Designing a nanobody against a DUF465 protein

Our target is a small DUF465 domain-containing protein from Alphaproteobacteria. The site lies on two helical stretches and the loop between them, and it mixes hydrophobic side chains with acidic and basic ones.

The target sequence is: MVAYDEGAEDFYYGGYAMSLEEMIDELKTKHQALEAAIDEQIHRPHPDDIEIASLKKQKLRIKDEIATITNQ

Our binder is a 124-residue nanobody, which starts as: QVQLVESGGGLVQAGGSLTLSCVASGRTSSIKTMGWFRQAPGKEREFVAAIGWLLGDTNYADSVKGRFTISRDDAKNTVYLQMNSLKPEETAVYYCAASPYYSIERLKKGPDYWGQGTQVTVSS

In silico complex, binder last:
């Protein structure tokens, strides 16, 4: 038995209407960009700890926003 | 190559308001943070305000909190600095700055790109 997801519900974001699924996809895309940026930093000869900390904080904010939108 | 062009500077009375603009051009997709610094005559350049491009997070120098607001228009690659309740000691050349780093703290340590500056003069 699978709980029904209301992902088709519309919200306004950035001045135009977006479905809940589109909002989640946009947040996931930002999350992936942050993961790629962290990976790039870690593989540098001299990783920047300040940048890495900032990226991880931003990634956590997005994870929390997705959880809020999906009631997790 | 990124170019930053400031505008909106000028002469204003103490207690008055002014809005600065900075338009980025060139390889702007590399920019992740933008901000404003200022330099008064005979003083070192100091941080004023910054904004992150991805999440819109902001940071302000203590001296301007509550009076200055930084904002952005992603479609125009533009940042704005709304300055209210201006004081004579805020007379300075204001510089737009940008960095490929997501951290505002990294921008504050040394921006990668600078504009030419715009003069703001606050008369008493």
């Amino acid at each position: 038995m699978v709980a029904y997801d209301e992902g088709a519900e519309d919200f306004y974001y950035g001045g135009y209407a977006m479905s809940l699924e589109e909002m989640i996809d946009e947040l996931k895309t930002k999350h992936q960009a942050l993961e790629a940026a962290i990976d790039e930093q870690i593989h540098r000869p001299h990783p920047d700890d300040i940048e890495i900390a900032s990226l991880k904080k931003q990634k956590l904010r997005i994870k929390d926003e997705i959880a809020t939108i999906t009631n997790q | 190559q990124v170019q930053l062009v400031e505008s909106g500077g000028g002469l204003v009375q103490a207690g008055g308001s002014l809005t600065l603009s900075c338009v980025a051009s060139g390889r702007t997709s590399s920019i992740k943070t933008m901000g404003w610094f200022r330099q008064a005559p005979g003083k070192e350049r100091e941080f004023v305000a910054a904004i992150g491009w991805l999440l819109g997070d902001t940071n302000y120098a203590d001296s301007v909190k509550g009076r200055f607001t930084i904002s952005r228009d992603d479609a125009k690659n533009t940042v704005y600095l709304q300055m209210n309740s201006l004081k004579p000691e805020e007379t300075a050349v204001y510089y737009c700055a940008a960095s490929p780093y997501y951290s505002i703290e990294r921008l504050k340590k040394g921006p990668d790109y600078w504009g030419q500056g715009t003069q703001v003069t606050v008369s008493s």

Every structure and binding effect here is computed, and none is measured. Residues are numbered sequentially along each chain, with no antibody numbering scheme.

Two binder loops make the starting interface. CDR2 brings Leu54 and Leu55, and CDR3 brings Tyr101, Tyr102, Ser103 and Arg106. The target also has a Leu55, so keep an eye on the chain. Each mutant is made from the best design so far, which we call the parent sequence, and is compared with it.

1. We begin with Y102S in CDR3. Binder Tyr102 rests against target Leu34, Ala37 and Leu55 and makes a backbone hydrogen bond to target Glu51. So here's the deal with this mutant: it is predicted to bind worse. It has no reliable placement on the target, so we have no new contacts to read. Serine is probably too small and polar to cover the hydrophobic patch under the ring. We keep Tyr102.

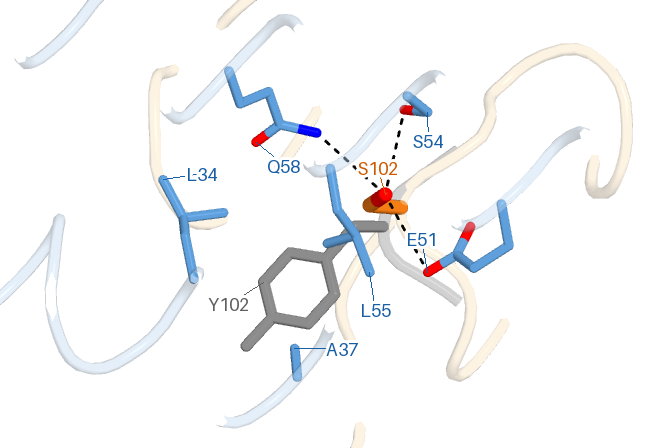
Y102S is shown with the old side chain in gray, the new one in orange, and target residues, including Leu34, Ala37, Glu51 and Leu55, in blue. Throughout, dashed lines are the polar contacts of just the one model drawn; the description keeps to bonds found in a majority of the models.

2. Next is E105S, where binder Glu105 in CDR3 only grazes target Ile50. Placed in the parent sequence, this edit shifts predicted binding unfavorably, and the docking becomes uncertain. So faint a contact does not explain the loss. The glutamate may help organize its own loop, but that is a guess. Glu105 stays.

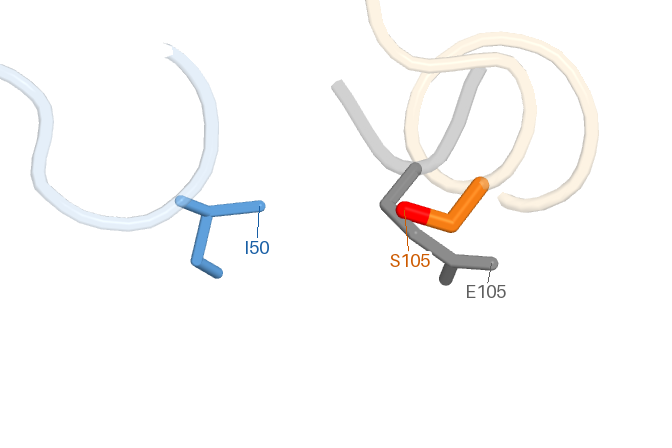
E105S is shown beside target Ile50.

3. L54Y takes us to CDR2, where binder Leu54 lies against target Lys30 and Leu34. Per the model, binding moves downward relative to the parent sequence. No dependable bound arrangement emerges. A plausible reading is that this spot suits a compact hydrophobic side chain, and a long, rigid ring fits it less well. We keep the leucine.

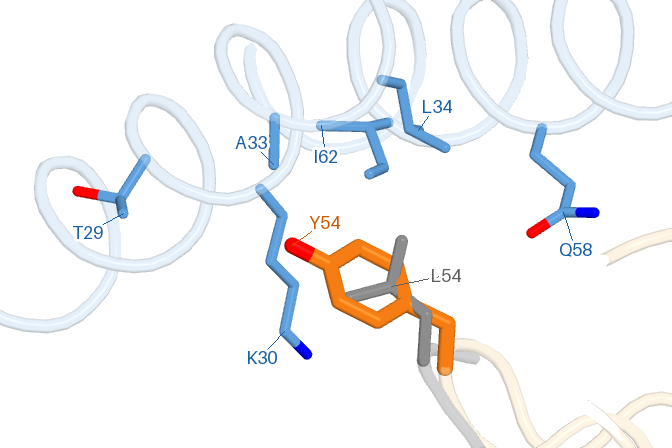
L54Y is shown among target residues including Lys30, Ala33 and Leu34.

4. Y101H changes binder Tyr101, which leans on target Glu51. Carrying this edit, the binder is essentially unchanged in predicted binding. Histidine leans on the same glutamate, which suggests that a smaller ring can supply the contact. With nothing gained, the parent sequence stands.

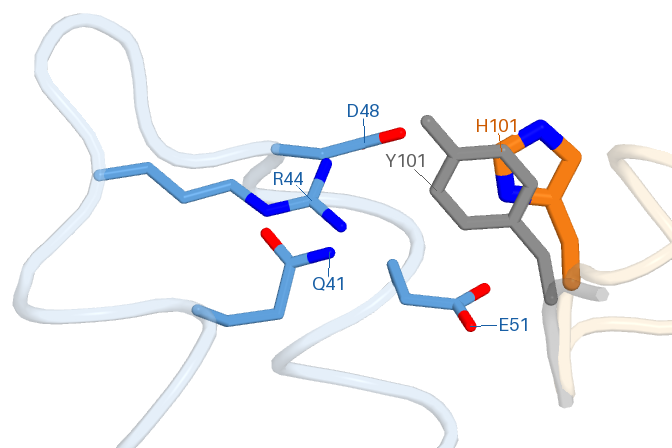
Y101H is shown with target Gln41, Arg44, Asp48 and Glu51.

5. With L54E we return to binder Leu54 and its contacts with target Lys30 and Leu34. Relative to the parent sequence, the prediction is that this mutant binds worse, and its position on the target is unresolved. You might imagine glutamate pairing with the lysine. More likely, any such attraction fails to repay the cost of putting a charge against Leu34. Leu54 remains.

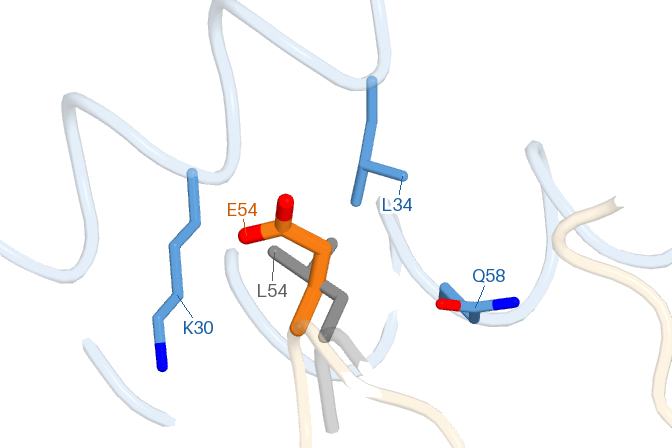
L54E is shown with target Lys30, Leu34 and Gln58.

6. Now consider S103F. Binder Ser103 sits against target Glu51 and makes a backbone hydrogen bond to it. With this edit, the binder is expected to bind far less tightly, and no credible complex is found. A backbone hydrogen bond requires a close approach, so a bulky phenyl ring probably crowds the target and pushes CDR3 away. We drop the edit.

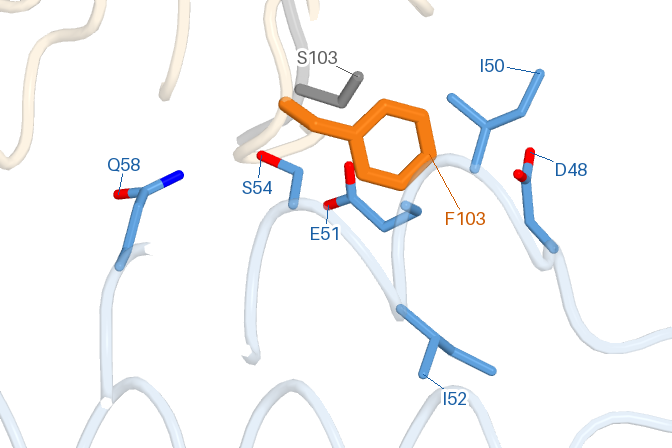
S103F is laid onto the earlier design's pose, near target residues including Ile50, Glu51 and Ser54.

7. L55I changes binder Leu55, which contacts target Gln58 and Ile62. Here's the deal with this one: it is predicted to bind better. Isoleucine keeps both contacts. Elsewhere, binder Asp57 now meets target Gln58, binder Leu54 loses touch with target Lys30, and binder Arg72 comes near that lysine, a pairing of like charges. These mixed changes offer no clean explanation, though branching closer to the backbone may seat CDR2 differently. L55I joins the parent sequence.

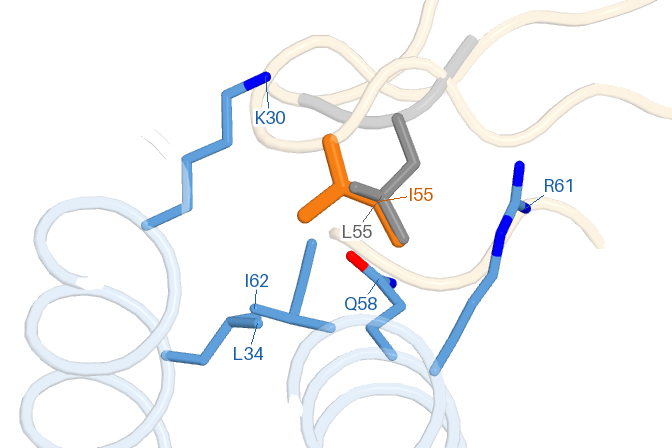
L55I is shown with target Lys30, Leu34, Gln58, Arg61 and Ile62.

8. R106D changes binder Arg106, which forms a salt bridge with target Asp48 in the loop and lies along target Ile50. Placed in the parent sequence, the edit shifts predicted binding sharply for the worse. The mutant cannot be docked with confidence. The likely reason is that aspartate turns attraction to Asp48 into repulsion and is also too short to cover Ile50. We keep Arg106.

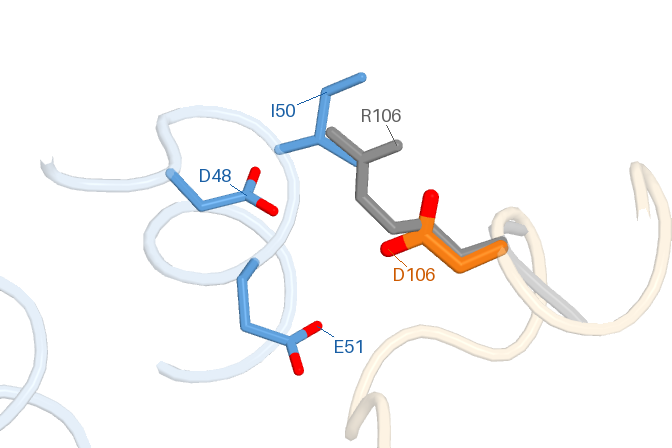
R106D is laid onto the earlier design's pose, with target Asp48, Ile50 and Glu51.

9. Y101L revisits binder Tyr101 and its contact with target Glu51. Per the model, binding moves neither up nor down to any real degree. Leucine still touches Glu51, and binder Ser103 gains packing there, while binder Leu54 and Asp57 lose contact with target Ala33 and Gln58, respectively. Apparently this position does not need an aromatic ring. The parent sequence keeps its tyrosine.

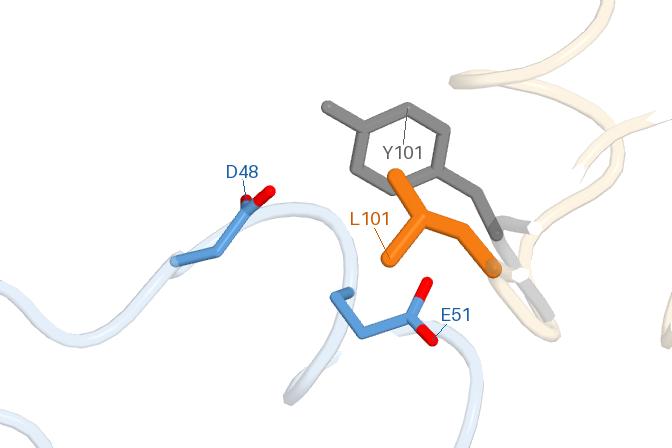
Y101L is shown with target Asp48 and Glu51.

10. S103D changes binder Ser103, whose contact in the parent sequence is its backbone hydrogen bond to target Glu51. Carrying this edit, the binder is improved in predicted binding. Aspartate keeps that bond and adds packing against target Ser54. Binder Arg106 gains a salt bridge to target Glu51, and binder Ile55 gains a backbone hydrogen bond to target Lys30 and contact with target Leu34. Binder Arg72 is no longer close to Lys30, while target Gln58 loses its contact with binder Asp57 and a backbone hydrogen bond with binder Tyr102. An acid beside Glu51 may surprise you, but this short side chain seems to let both loops settle more favorably. We carry S103D forward with L55I.

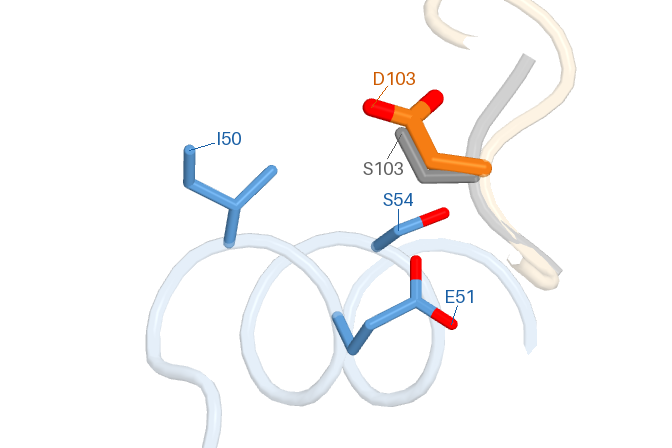
S103D is shown with target Ile50, Glu51 and Ser54.

11. D103E adds one methylene to binder Asp103, which touches target Ser54 and has the backbone hydrogen bond to target Glu51. Relative to the parent sequence, this mutant is predicted to bind worse. Glutamate keeps both interactions and even reaches target Ile50, so the contacts alone do not explain it. Perhaps the longer chain is harder to fit, or brings its charge too near a hydrophobic surface. Asp103 stays.

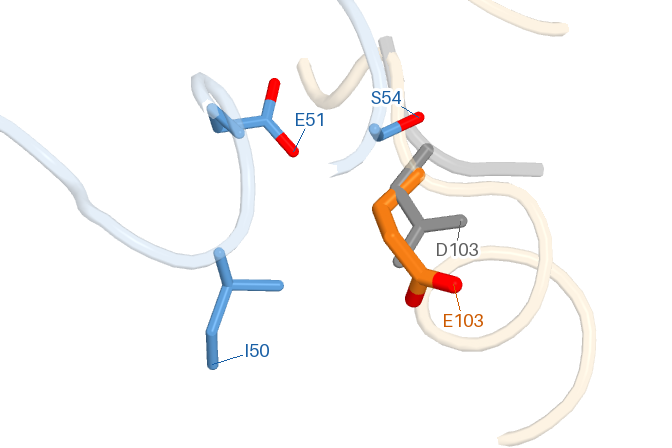
D103E is shown with target Ile50, Glu51 and Ser54.

12. Y101A again changes binder Tyr101, still resting on target Glu51. With this edit, the binder is expected to bind much less tightly. Alanine hardly reaches the glutamate. Set beside histidine and leucine, this suggests that the position accepts different chemistries provided the side chain is large enough to span the gap. We keep Tyr101.

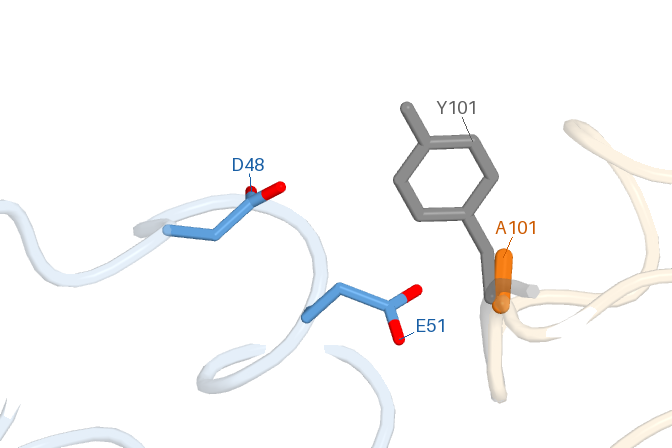
Y101A is shown with target Asp48 and Glu51.

13. Y101F removes just the hydroxyl from the same binder tyrosine against target Glu51. So here's the deal with Y101F: predicted binding is about the same. Phenylalanine preserves the contact, so the hydroxyl appears to contribute little. The parent sequence does not change.

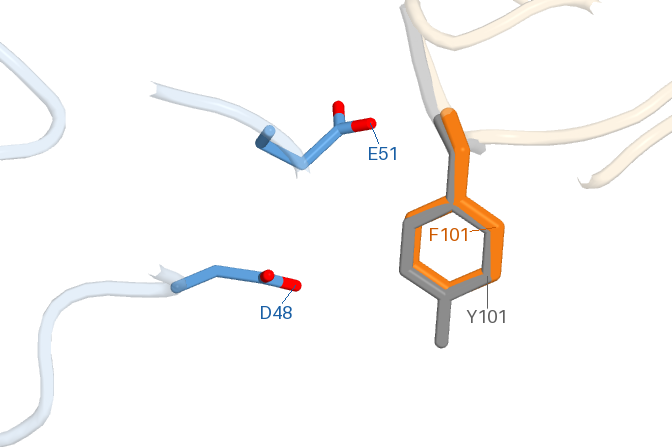
Y101F is shown with target Asp48 and Glu51.

14. D57E lengthens binder Asp57 in CDR2, which now only brushes target Gln58. Placed in the parent sequence, it leaves predicted binding about where it was. Glutamate does reach Gln58, packing against it and forming a hydrogen bond. That bond may simply replace one with water, or be offset by the cost of ordering a longer side chain. We stay with Asp57.

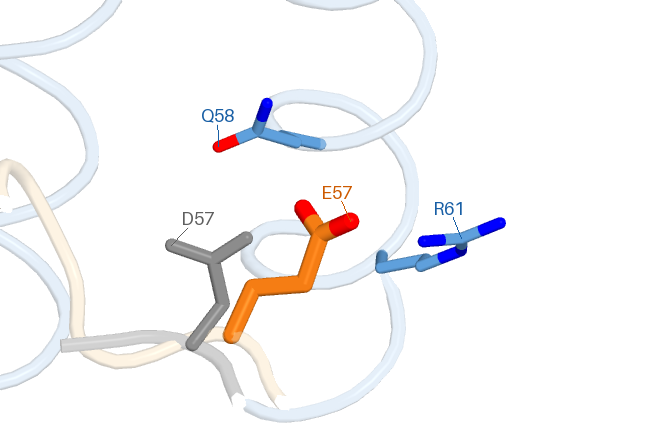
D57E is shown with target Gln58 and Arg61.

15. L54F changes binder Leu54, which at this stage sits on target Ala33 and Leu34. Per the model, binding moves downward. The ring keeps those contacts and extends to target Ala37 and Leu55, while binder Asp103 picks up target Ile50. But look at the neighbor: binder Ile55 gains target Arg61 and loses its backbone hydrogen bond to target Lys30, along with its packing on Lys30 and Leu34. The larger residue seems to win its contacts by displacing the rest of CDR2. We keep Leu54.

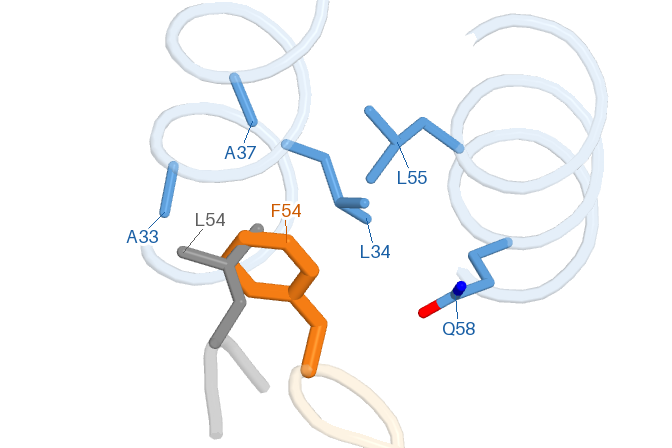
L54F is shown with target Ala33, Leu34, Ala37, Leu55 and Gln58.

16. D57K puts lysine in place of binder Asp57, with its glancing contact to target Gln58. Carrying this edit, the binder is greatly impaired in predicted binding, and no trustworthy placement results. Target Arg61 is nearby, so repulsion between positive charges is a reasonable inference, and it fits the tolerance for glutamate here. Asp57 stays.

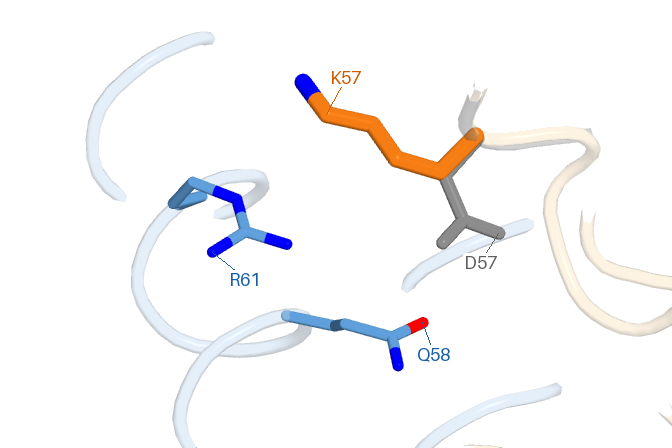
D57K is laid onto the earlier design's pose, with target Gln58 and Arg61.

The best design overall is therefore L55I+S103D. It is predicted to bind far better than the starting nanobody, although confidence in its modelled interface is only moderate.

Its sequence is: QVQLVESGGGLVQAGGSLTLSCVASGRTSSIKTMGWFRQAPGKEREFVAAIGWLIGDTNYADSVKGRFTISRDDAKNTVYLQMNSLKPEETAVYYCAASPYYDIERLKKGPDYWGQGTQVTVSS

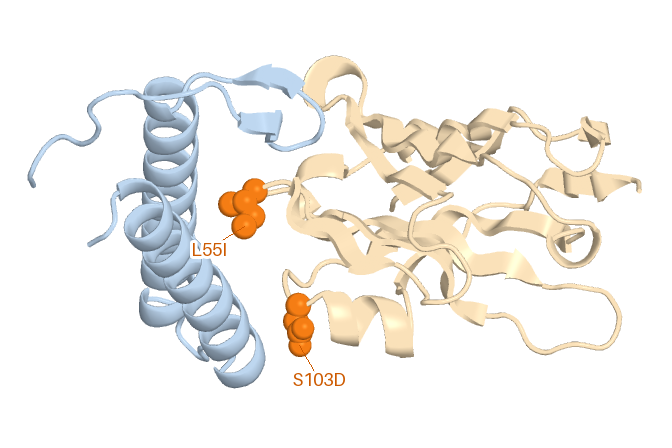
The whole final complex is shown with the target in pale blue, the binder in pale orange and the side chains of L55I+S103D as orange spheres.

So what does this target want from a binder? In CDR2, the predictions favor medium-sized aliphatic side chains: leucine at 54 against target Ala33 and Leu34, and isoleucine at 55 among target Lys30, Leu34, Gln58 and Ile62. At binder position 57, either acidic residue serves.

In CDR3, they favor a substantial side chain at 101 against target Glu51, with tyrosine, histidine, leucine and phenylalanine doing about equally well. They favor keeping binder Tyr102 over target Ala37, Glu51 and Leu55, and placing aspartate at 103, beside target Ser54 and with a backbone hydrogen bond to target Glu51. Binder Arg106 completes the interface by pairing with target Asp48 and Glu51.

As for what to avoid in the binder, the largest predicted losses come from reversing the charge at 57 or 106, shrinking 101 to alanine, or putting phenylalanine at 103. The predictions also disfavor an aromatic ring or glutamate at 54, glutamate at 103, and serine at 102 or 105. On this surface they favor side chains matched in size and charge to their surroundings, even where a larger one would touch more of the target.